Minibinder design against a bacterial YCII-related domain-containing protein

Target sequence: MHYVIYAYDHANALDRRMAARPAHIDYVGQLKAAGKFLLGGALLDPAGNMIGSMLILNLETEDELTTYLHTDPYIVQGVWDTIDIKPFRQANV

Starting binder, 89 residues: SEILRELEEVARRMLRERKGDALAVRLLLRIVRKAREAEGDDDERRRPILRGLAALIRIVISNYPEPDEIRRRLERALRRVEREIEALR

Modelled complex:
């Protein structure tokens, strides 16, 4: 199952995001190597500053999604404030 | 613990009454189970699970704008979880 994760940072979280980013990139790299990450990156404001994230994950079970939600450094180090998660189906184009 | 029992009761009620985002509520139940399994573990093991629990409570709240008893129970549980995270040192 694919899941879209759409998240915005806490106000004034940029320093915390930058501190957590190396661990986040490493974790997402592990997911990618396991075939569990399709696409992701930073959401930007009009000035080009990072204010959030979007990811598409490929996970087989809700247990795997639960594991993600207590593992991602942007979650466990308090970077993201609001998080929305939806099942996602890629269009056949 | 009392916090985890409260969260399980509220989440199961939300599923029965079809309130909130069902995926988020199911994930909340799953992480409550993880938090129960981690009771007695050291702070390093428990901290990420409790932070994930707090994040999931926020997700459930953000998808449930009704200012009712369910919302108040979720908000109270979130504050208790946040205090428990701060107590881990």
């Amino acid at each position: 199952m694919h899941y879209v994760i759409y998240a915005y940072d806490h106000a004034n979280a940029l320093d915390r995001r930058m501190a957590a980013r190396p661990a986040h990139i490493d974790y997402v790299g592990q997911l990618k190597a396991a075939g569990k990450f399709l696409l992701g990156g930073a959401l930007l404001d009009p000035a080009g500053n990072m204010i959030g994230s979007m990811l598409i994950l490929n996970l087989e079970t809700e247990d795997e999604l639960t594991t993600y939600l207590h593992t991602d450094p942007y979650i466990v180090q308090g970077v993201w404030d609001t998080i929305d998660i939806k099942p996602f189906r890629q269009a056949n184009v | 613990s009392e916090i985890l029992r409260e969260l399980e009761e509220v989440a199961r009620r939300m599923l029965r009454e079809r309130k909130g985002d069902a995926l988020a509520v199911r994930l909340l139940l799953r992480i409550v189970r993880k938090a129960r399994e981690a009771e007695g573990d050291d702070d390093e093991r428990r901290r990420p699970i409790l932070r994930g629990l707090a994040a999931l409570i926020r997700i459930v709240i953000s998808n449930y704008p009704e200012p009712d008893e369910i919302r108040r129970r979720l908000e109270r549980a979130l504050r208790r979880v946040e205090r428990e995270i701060e107590a881990l040192r």

The site combines a helical stretch of the target, from Glu62 to Gln77, with neighbouring strand residues. Binder helix 2 sets Leu23 against target Tyr3, Glu62 and Pro87, and Arg26, Leu27, Arg30 and Ile31 along target Glu62 to His70. Binder helix 3 reaches target Leu69, His70, Val76 and Ile83. None of these binders has been made or assayed, so all structures and binding effects are predictions. Each step substitutes binder residues in the running best, initially the starting design.

Introducing Ile31His/Ala55Met into the binder sharply lowers its predicted affinity. On helix 2, Ile31 rests against target Thr66 and His70, while histidine keeps only His70. On helix 3, Ala55 just grazes target Ile75, while methionine extends across target Trp80 to Ile83. Binder Arg51 also loses its packing against target Val76. A polar ring at 31 may cost more than the methionine adds, but the two are not tested separately. Neither is kept.

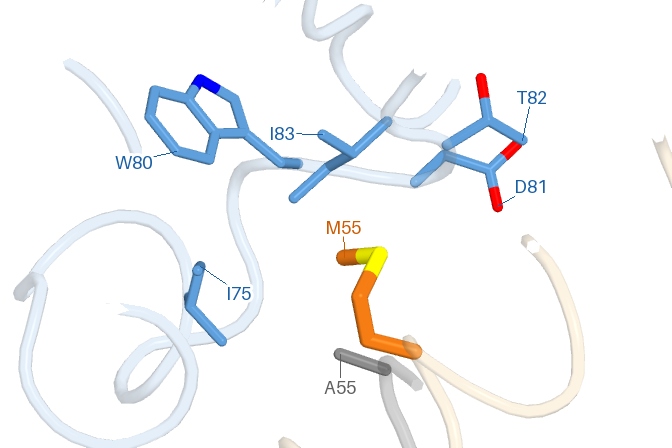
Ala55Met beside target Ile75 and Trp80 to Ile83, with the old side chain gray, the new one orange and target residues blue. Throughout, dashed lines are the polar contacts of just the one model drawn; the text follows the consensus of the predictions, so the two can differ.

Predicted affinity after Ile59Met stands above that of the running best. Ile59, on helix 3, touches only target Ile83, whereas methionine lies along Ile83, Asp84 and Ile85. Binder Leu23 also gains target Ile85, and binder Arg58 gains a hydrogen bond to the backbone of target Asp81. A longer, unbranched side chain appears to follow this strand better. Met59 is carried forward.

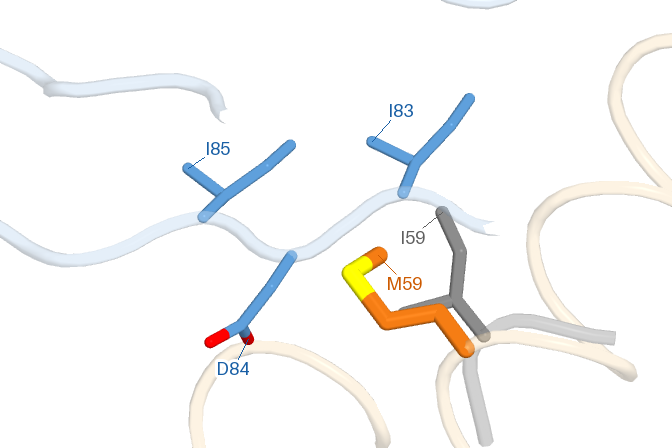
Ile59Met with target Ile83, Asp84 and Ile85.

Ile49Phe/Leu56Met, applied to this binder, yields a much looser binder in the prediction. Both helix 3 positions keep their partners, target His70 for 49 and target Leu69 for 56. Elsewhere, binder Arg51 gains target Gln77 and binder Arg30 loses target Thr66. These small shifts do not explain so large a drop, and the pair is discarded.

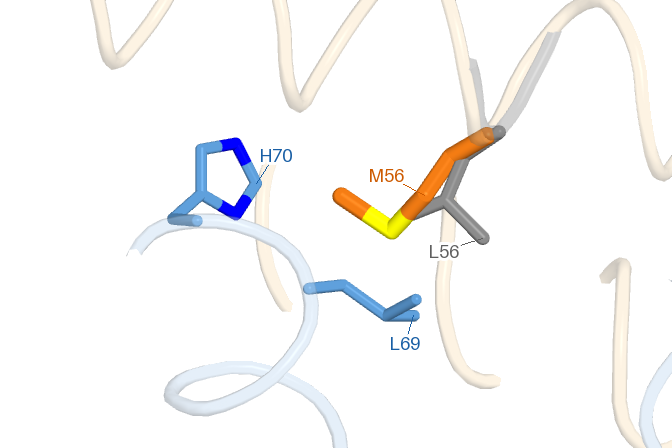
Leu56Met with target Leu69 and His70.

Following Ile31Asn/Leu56Ala/Arg58Asn, the binder is expected to bind more weakly. Asn31 trades packing against target His70 for a hydrogen bond, and Ala56 no longer reaches target Leu69. Arg58, on helix 3, holds target Asp81 through packing, a salt bridge and a backbone hydrogen bond, whereas asparagine only brushes it. New hydrogen bonds, including one from binder Asn63 to target Lys86, apparently cannot offset these losses. The running best is unchanged.

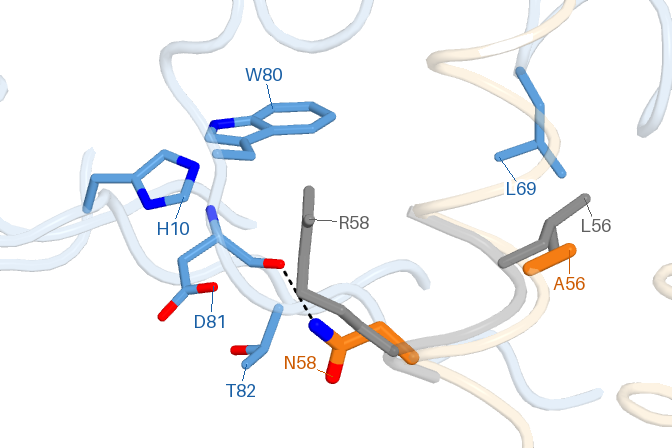
Arg58Asn and Leu56Ala with target Leu69, Trp80, Asp81 and Thr82.

There is reason to expect that Leu23Phe/Leu27Phe/Arg58Lys makes binding far weaker. Phe23 keeps target Tyr3, Ile85 and Pro87 but loses Glu62. Phe27 extends from target Leu65 to Thr66, Leu69 and Ile85. Lys58 retains the polar bonds to target Asp81 without the packing. Binder Arg30 and Ile31 lose their packing against target Thr66 and His70 respectively, which suggests that the rings displace helix 2. The set is dropped.

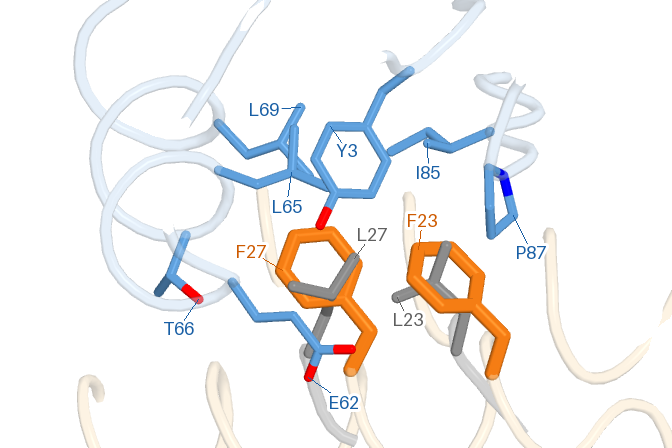
Leu23Phe and Leu27Phe among target Tyr3, Glu62, Leu65, Leu69, Ile85 and Pro87.

If the binder takes on Asp21Tyr/Leu23Phe/Arg30Met, its engagement with the target will likely be impaired. Asp21, in the loop before helix 2, forms a salt bridge with target Lys86, while tyrosine packs against that lysine and hydrogen bonds to the backbone of target Ile85. Phe23 adds target Leu65 to the leucine's contacts. Met30 gives up target Thr66 and the salt bridges to target Glu62 and Asp63, though binder Lys34 now pairs with Asp63. The lost charge pairing or the bulk at 23 could be responsible, and none is retained.

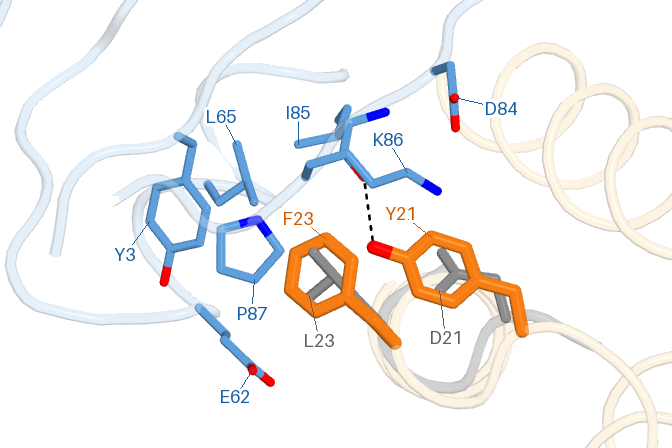
Leu23Phe and Asp21Tyr with target Tyr3, Leu65, Ile85, Lys86 and Pro87.

Introducing Pro48Leu/Ile49His/Arg58Tyr greatly lowers the modelled affinity. Leu48, on helix 3, meets target Val76 as the proline does, but His49 almost loses contact with target His70. Tyr58 lies against target Thr82 and abandons Asp81. A neutral ring cannot replace a salt bridge, and that loss plausibly adds to the poorer packing at 49. The running best stays.

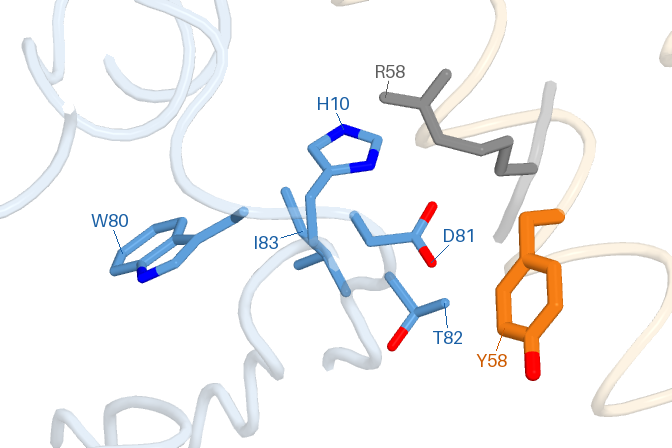
Arg58Tyr with target Trp80, Asp81, Thr82 and Ile83.

Computed affinity after Arg51Phe/Arg58Tyr stands below that of the running best. Phe51, on helix 3, broadens the arginine's contact with target Val76 to include Ile75 and Gly78. Tyr58 again forfeits the bonds to target Asp81, this time just skimming it. Any benefit from the phenylalanine may be masked by that loss, and both are set aside.

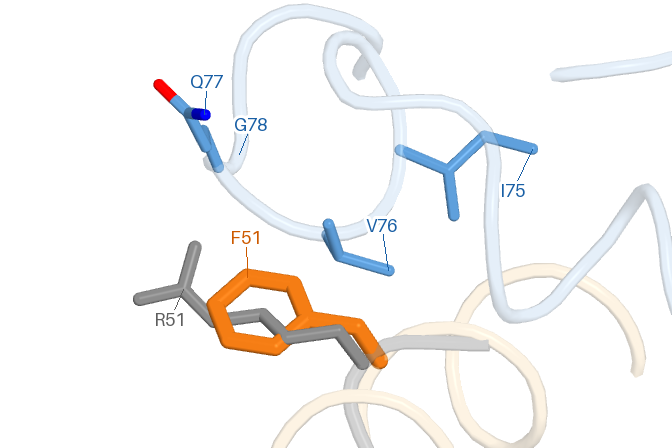
Arg51Phe with target Ile75, Val76, Gln77 and Gly78.

Ile3Val, applied to this binder, yields a design predicted to be about equivalent to the running best. The position is on helix 1, and neither side chain makes a lasting contact with the target, so removing a methyl group probably matters little to the interface. Ile3 stays.

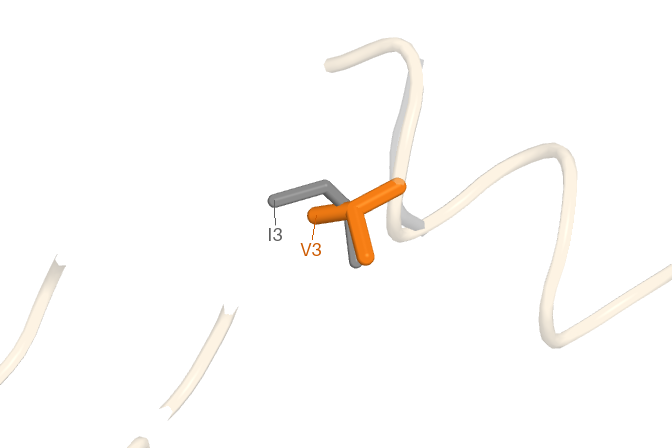
Ile3Val, with no target residue near enough to draw.

Following Arg30Glu/Ile31Pro/Leu56Asn, the binder is predicted to bind far more weakly, and no reliable bound arrangement emerges. The new contacts are therefore unknown, but each substitution carries a chemical risk. Glu30 puts a negative charge where arginine pairs with target Glu62 and Asp63. Pro31 removes a backbone hydrogen bond donor within helix 2, and Asn56 offers a polar amide to hydrophobic target Leu69. All are discarded.

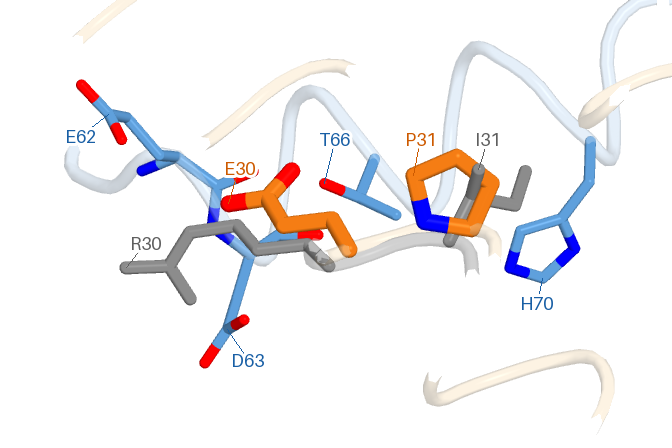
Arg30Glu and Ile31Pro, laid onto the earlier design's pose, with target Glu62, Asp63, Thr66 and His70.

There is reason to expect that Arg30Ala/Leu53Ala/Ala55Leu makes binding stronger. Ala30 gives up the arginine's salt bridges but still touches target Thr66. Position 53, on helix 3, has no stable target contact before or after. Leu55 covers target Ile75 and Trp80 to Ile83, a patch that alanine hardly reaches, and binder Leu27 gains target Leu69. Filling that patch is a plausible source of the gain, although Met55 covers much of it in a design that fares badly, and no variant isolates either. All three are carried forward.

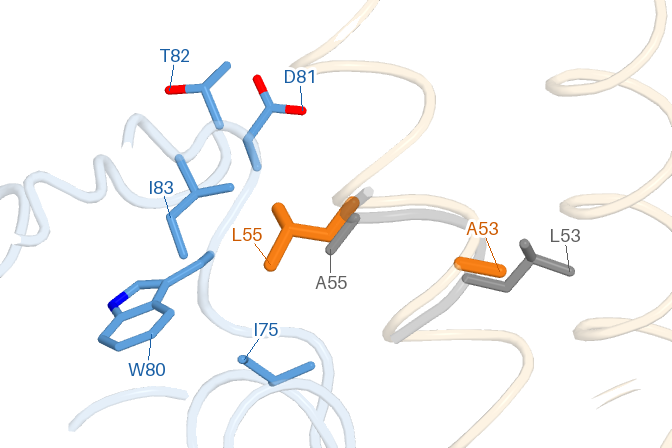
Ala55Leu and Leu53Ala with target Ile75 and Trp80 to Ile83.

If the binder takes on Arg12Glu, its engagement with the target will likely be preserved. This helix 1 position has no persistent target contact with either residue, which is probably why even a charge reversal makes little difference. Arg12 stays.

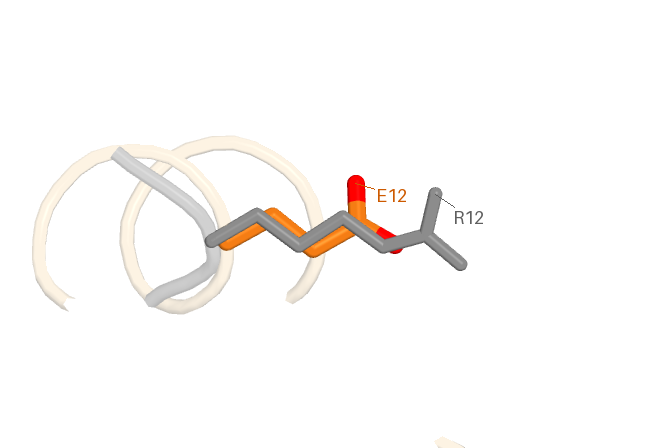
Arg12Glu, with no target residue within drawing range.

Introducing Arg51Met/Leu56Val raises the predicted affinity. In the running best, Arg51 hydrogen bonds to the backbone of target Val76 and Gln77 and touches Gly78, while methionine instead packs against Val76. The smaller Val56 still reaches target Leu69. Binder Ile31 now meets Leu69 too, and binder Asn63 hydrogen bonds to target Asp84. Nonpolar contact at 51 and less bulk at 56 may let the helices settle more snugly, though their shares cannot be separated. Both join the running best.

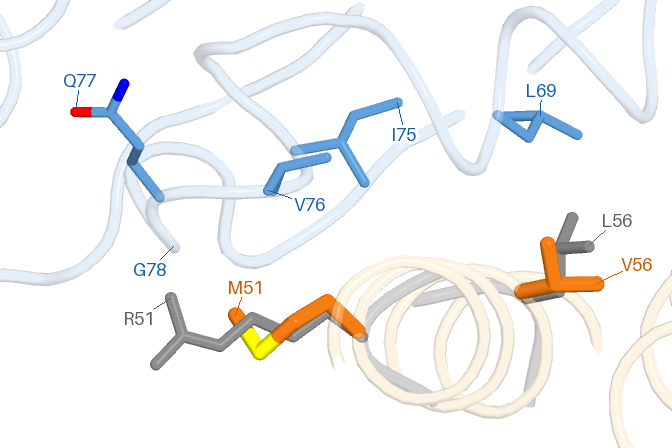
Arg51Met and Leu56Val with target Leu69, Ile75, Val76, Gln77 and Gly78.

Modelled affinity after Arg26His/Gly52Tyr/Asn63Lys stands far below that of the running best. His26 loses the salt bridge to target Glu62. Gly52, on helix 3, lies just within reach of target Leu69 and Ile75, while tyrosine presses against Thr66, Leu69 and His70. Binder Ala30 and Ile31 lose their hold on those same residues, so the ring seems to crowd out helix 2. Lys63 forms a salt bridge with target Asp84 but sits near the like charge of target Lys86. None is kept.

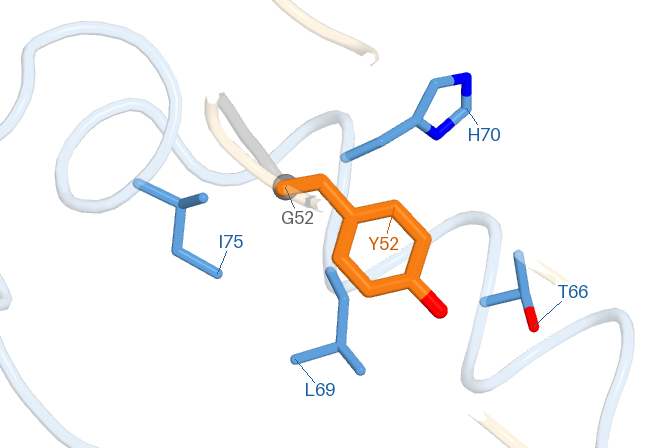
Gly52Tyr with target Thr66, Leu69, His70 and Ile75.

Leu27Ala, applied to this binder, yields a design predicted to bind about as well as the running best. Leu27 packs against target Leu65 and Leu69, whereas alanine only grazes Leu69. Binder Leu23 exchanges target Glu62 for Lys86. The leucine's contacts thus appear to contribute little on balance. Leu27 remains in place.

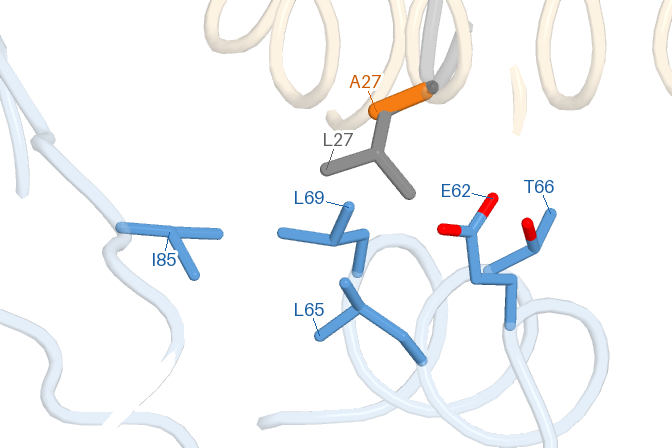
Leu27Ala with target Leu65, Thr66 and Leu69.

Following Leu27His/Lys34Arg/Met59Leu, the binder is expected to bind much more weakly, and it docks in a different pose. His27 leaves target Leu65 and Leu69 for His70, Ile75 and Val76. Arg34, on helix 2, replaces a faint touch on target Thr66 with packing there and polar bonds to target Asp63 and Thr67. Leu59 lies on target Pro73, Val76 and Gln77, away from the strand. Because the whole binder moves, these contacts say little about any single substitution. The set is not adopted.

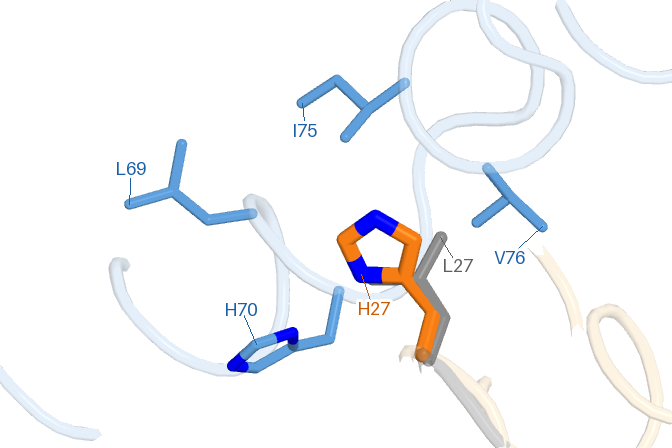
Leu27His, with the old binder laid onto the new pose, beside target Leu69, His70, Ile75 and Val76.

The best design overall carries Arg30Ala/Arg51Met/Leu53Ala/Ala55Leu/Leu56Val/Ile59Met. It is predicted to bind far better than the start, with a confidently modelled interface.

Final binder: SEILRELEEVARRMLRERKGDALAVRLLLAIVRKAREAEGDDDERRRPILMGAALVIRMVISNYPEPDEIRRRLERALRRVEREIEALR

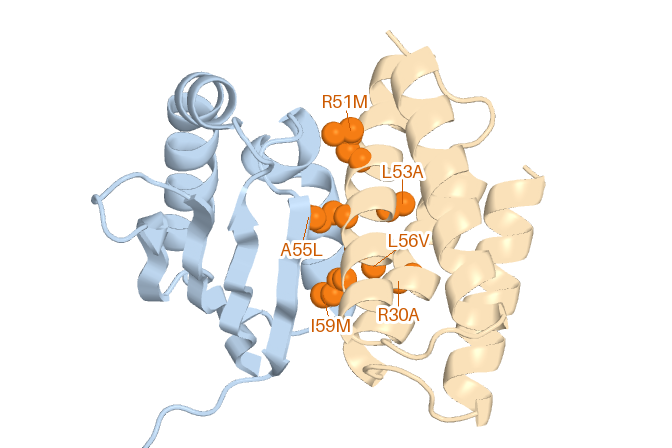
The final complex, with the target pale blue, the binder pale orange and side chains that differ from the start as orange spheres.

The predictions favor a binder that lays aliphatic side chains across both the target's helices and its adjoining strand. Methionine at binder position 59, along target Ile83 to Ile85, is the only gain isolated by a single substitution. Support for Leu55 over target Ile75 and Trp80 to Ile83, Met51 on target Val76, Val56 on target Leu69 and Ala30 on target Thr66 comes from combined steps. The favored design also keeps Leu23 against target Tyr3, Ile85 and Pro87, and Ile31 and Ile49 against target His70. Around this packing, binder Arg58 pairs with target Asp81, Arg26 with target Glu62 and Asp21 with target Lys86. Binder position 27 tolerates alanine, and the changes tried at 3 and 12 make little difference.

The predictions disfavor designs that replace binder Arg58, put polar residues or proline at 31, alanine or a polar residue at 56, or rings at 23, 27, 49 or 52. An acidic residue at 30, facing target Glu62 and Asp63, also looks risky. These cautions all rest on combined substitutions, but together they suggest that extra contact helps only when it leaves the neighbouring packing and the pairing with target Asp81 largely intact.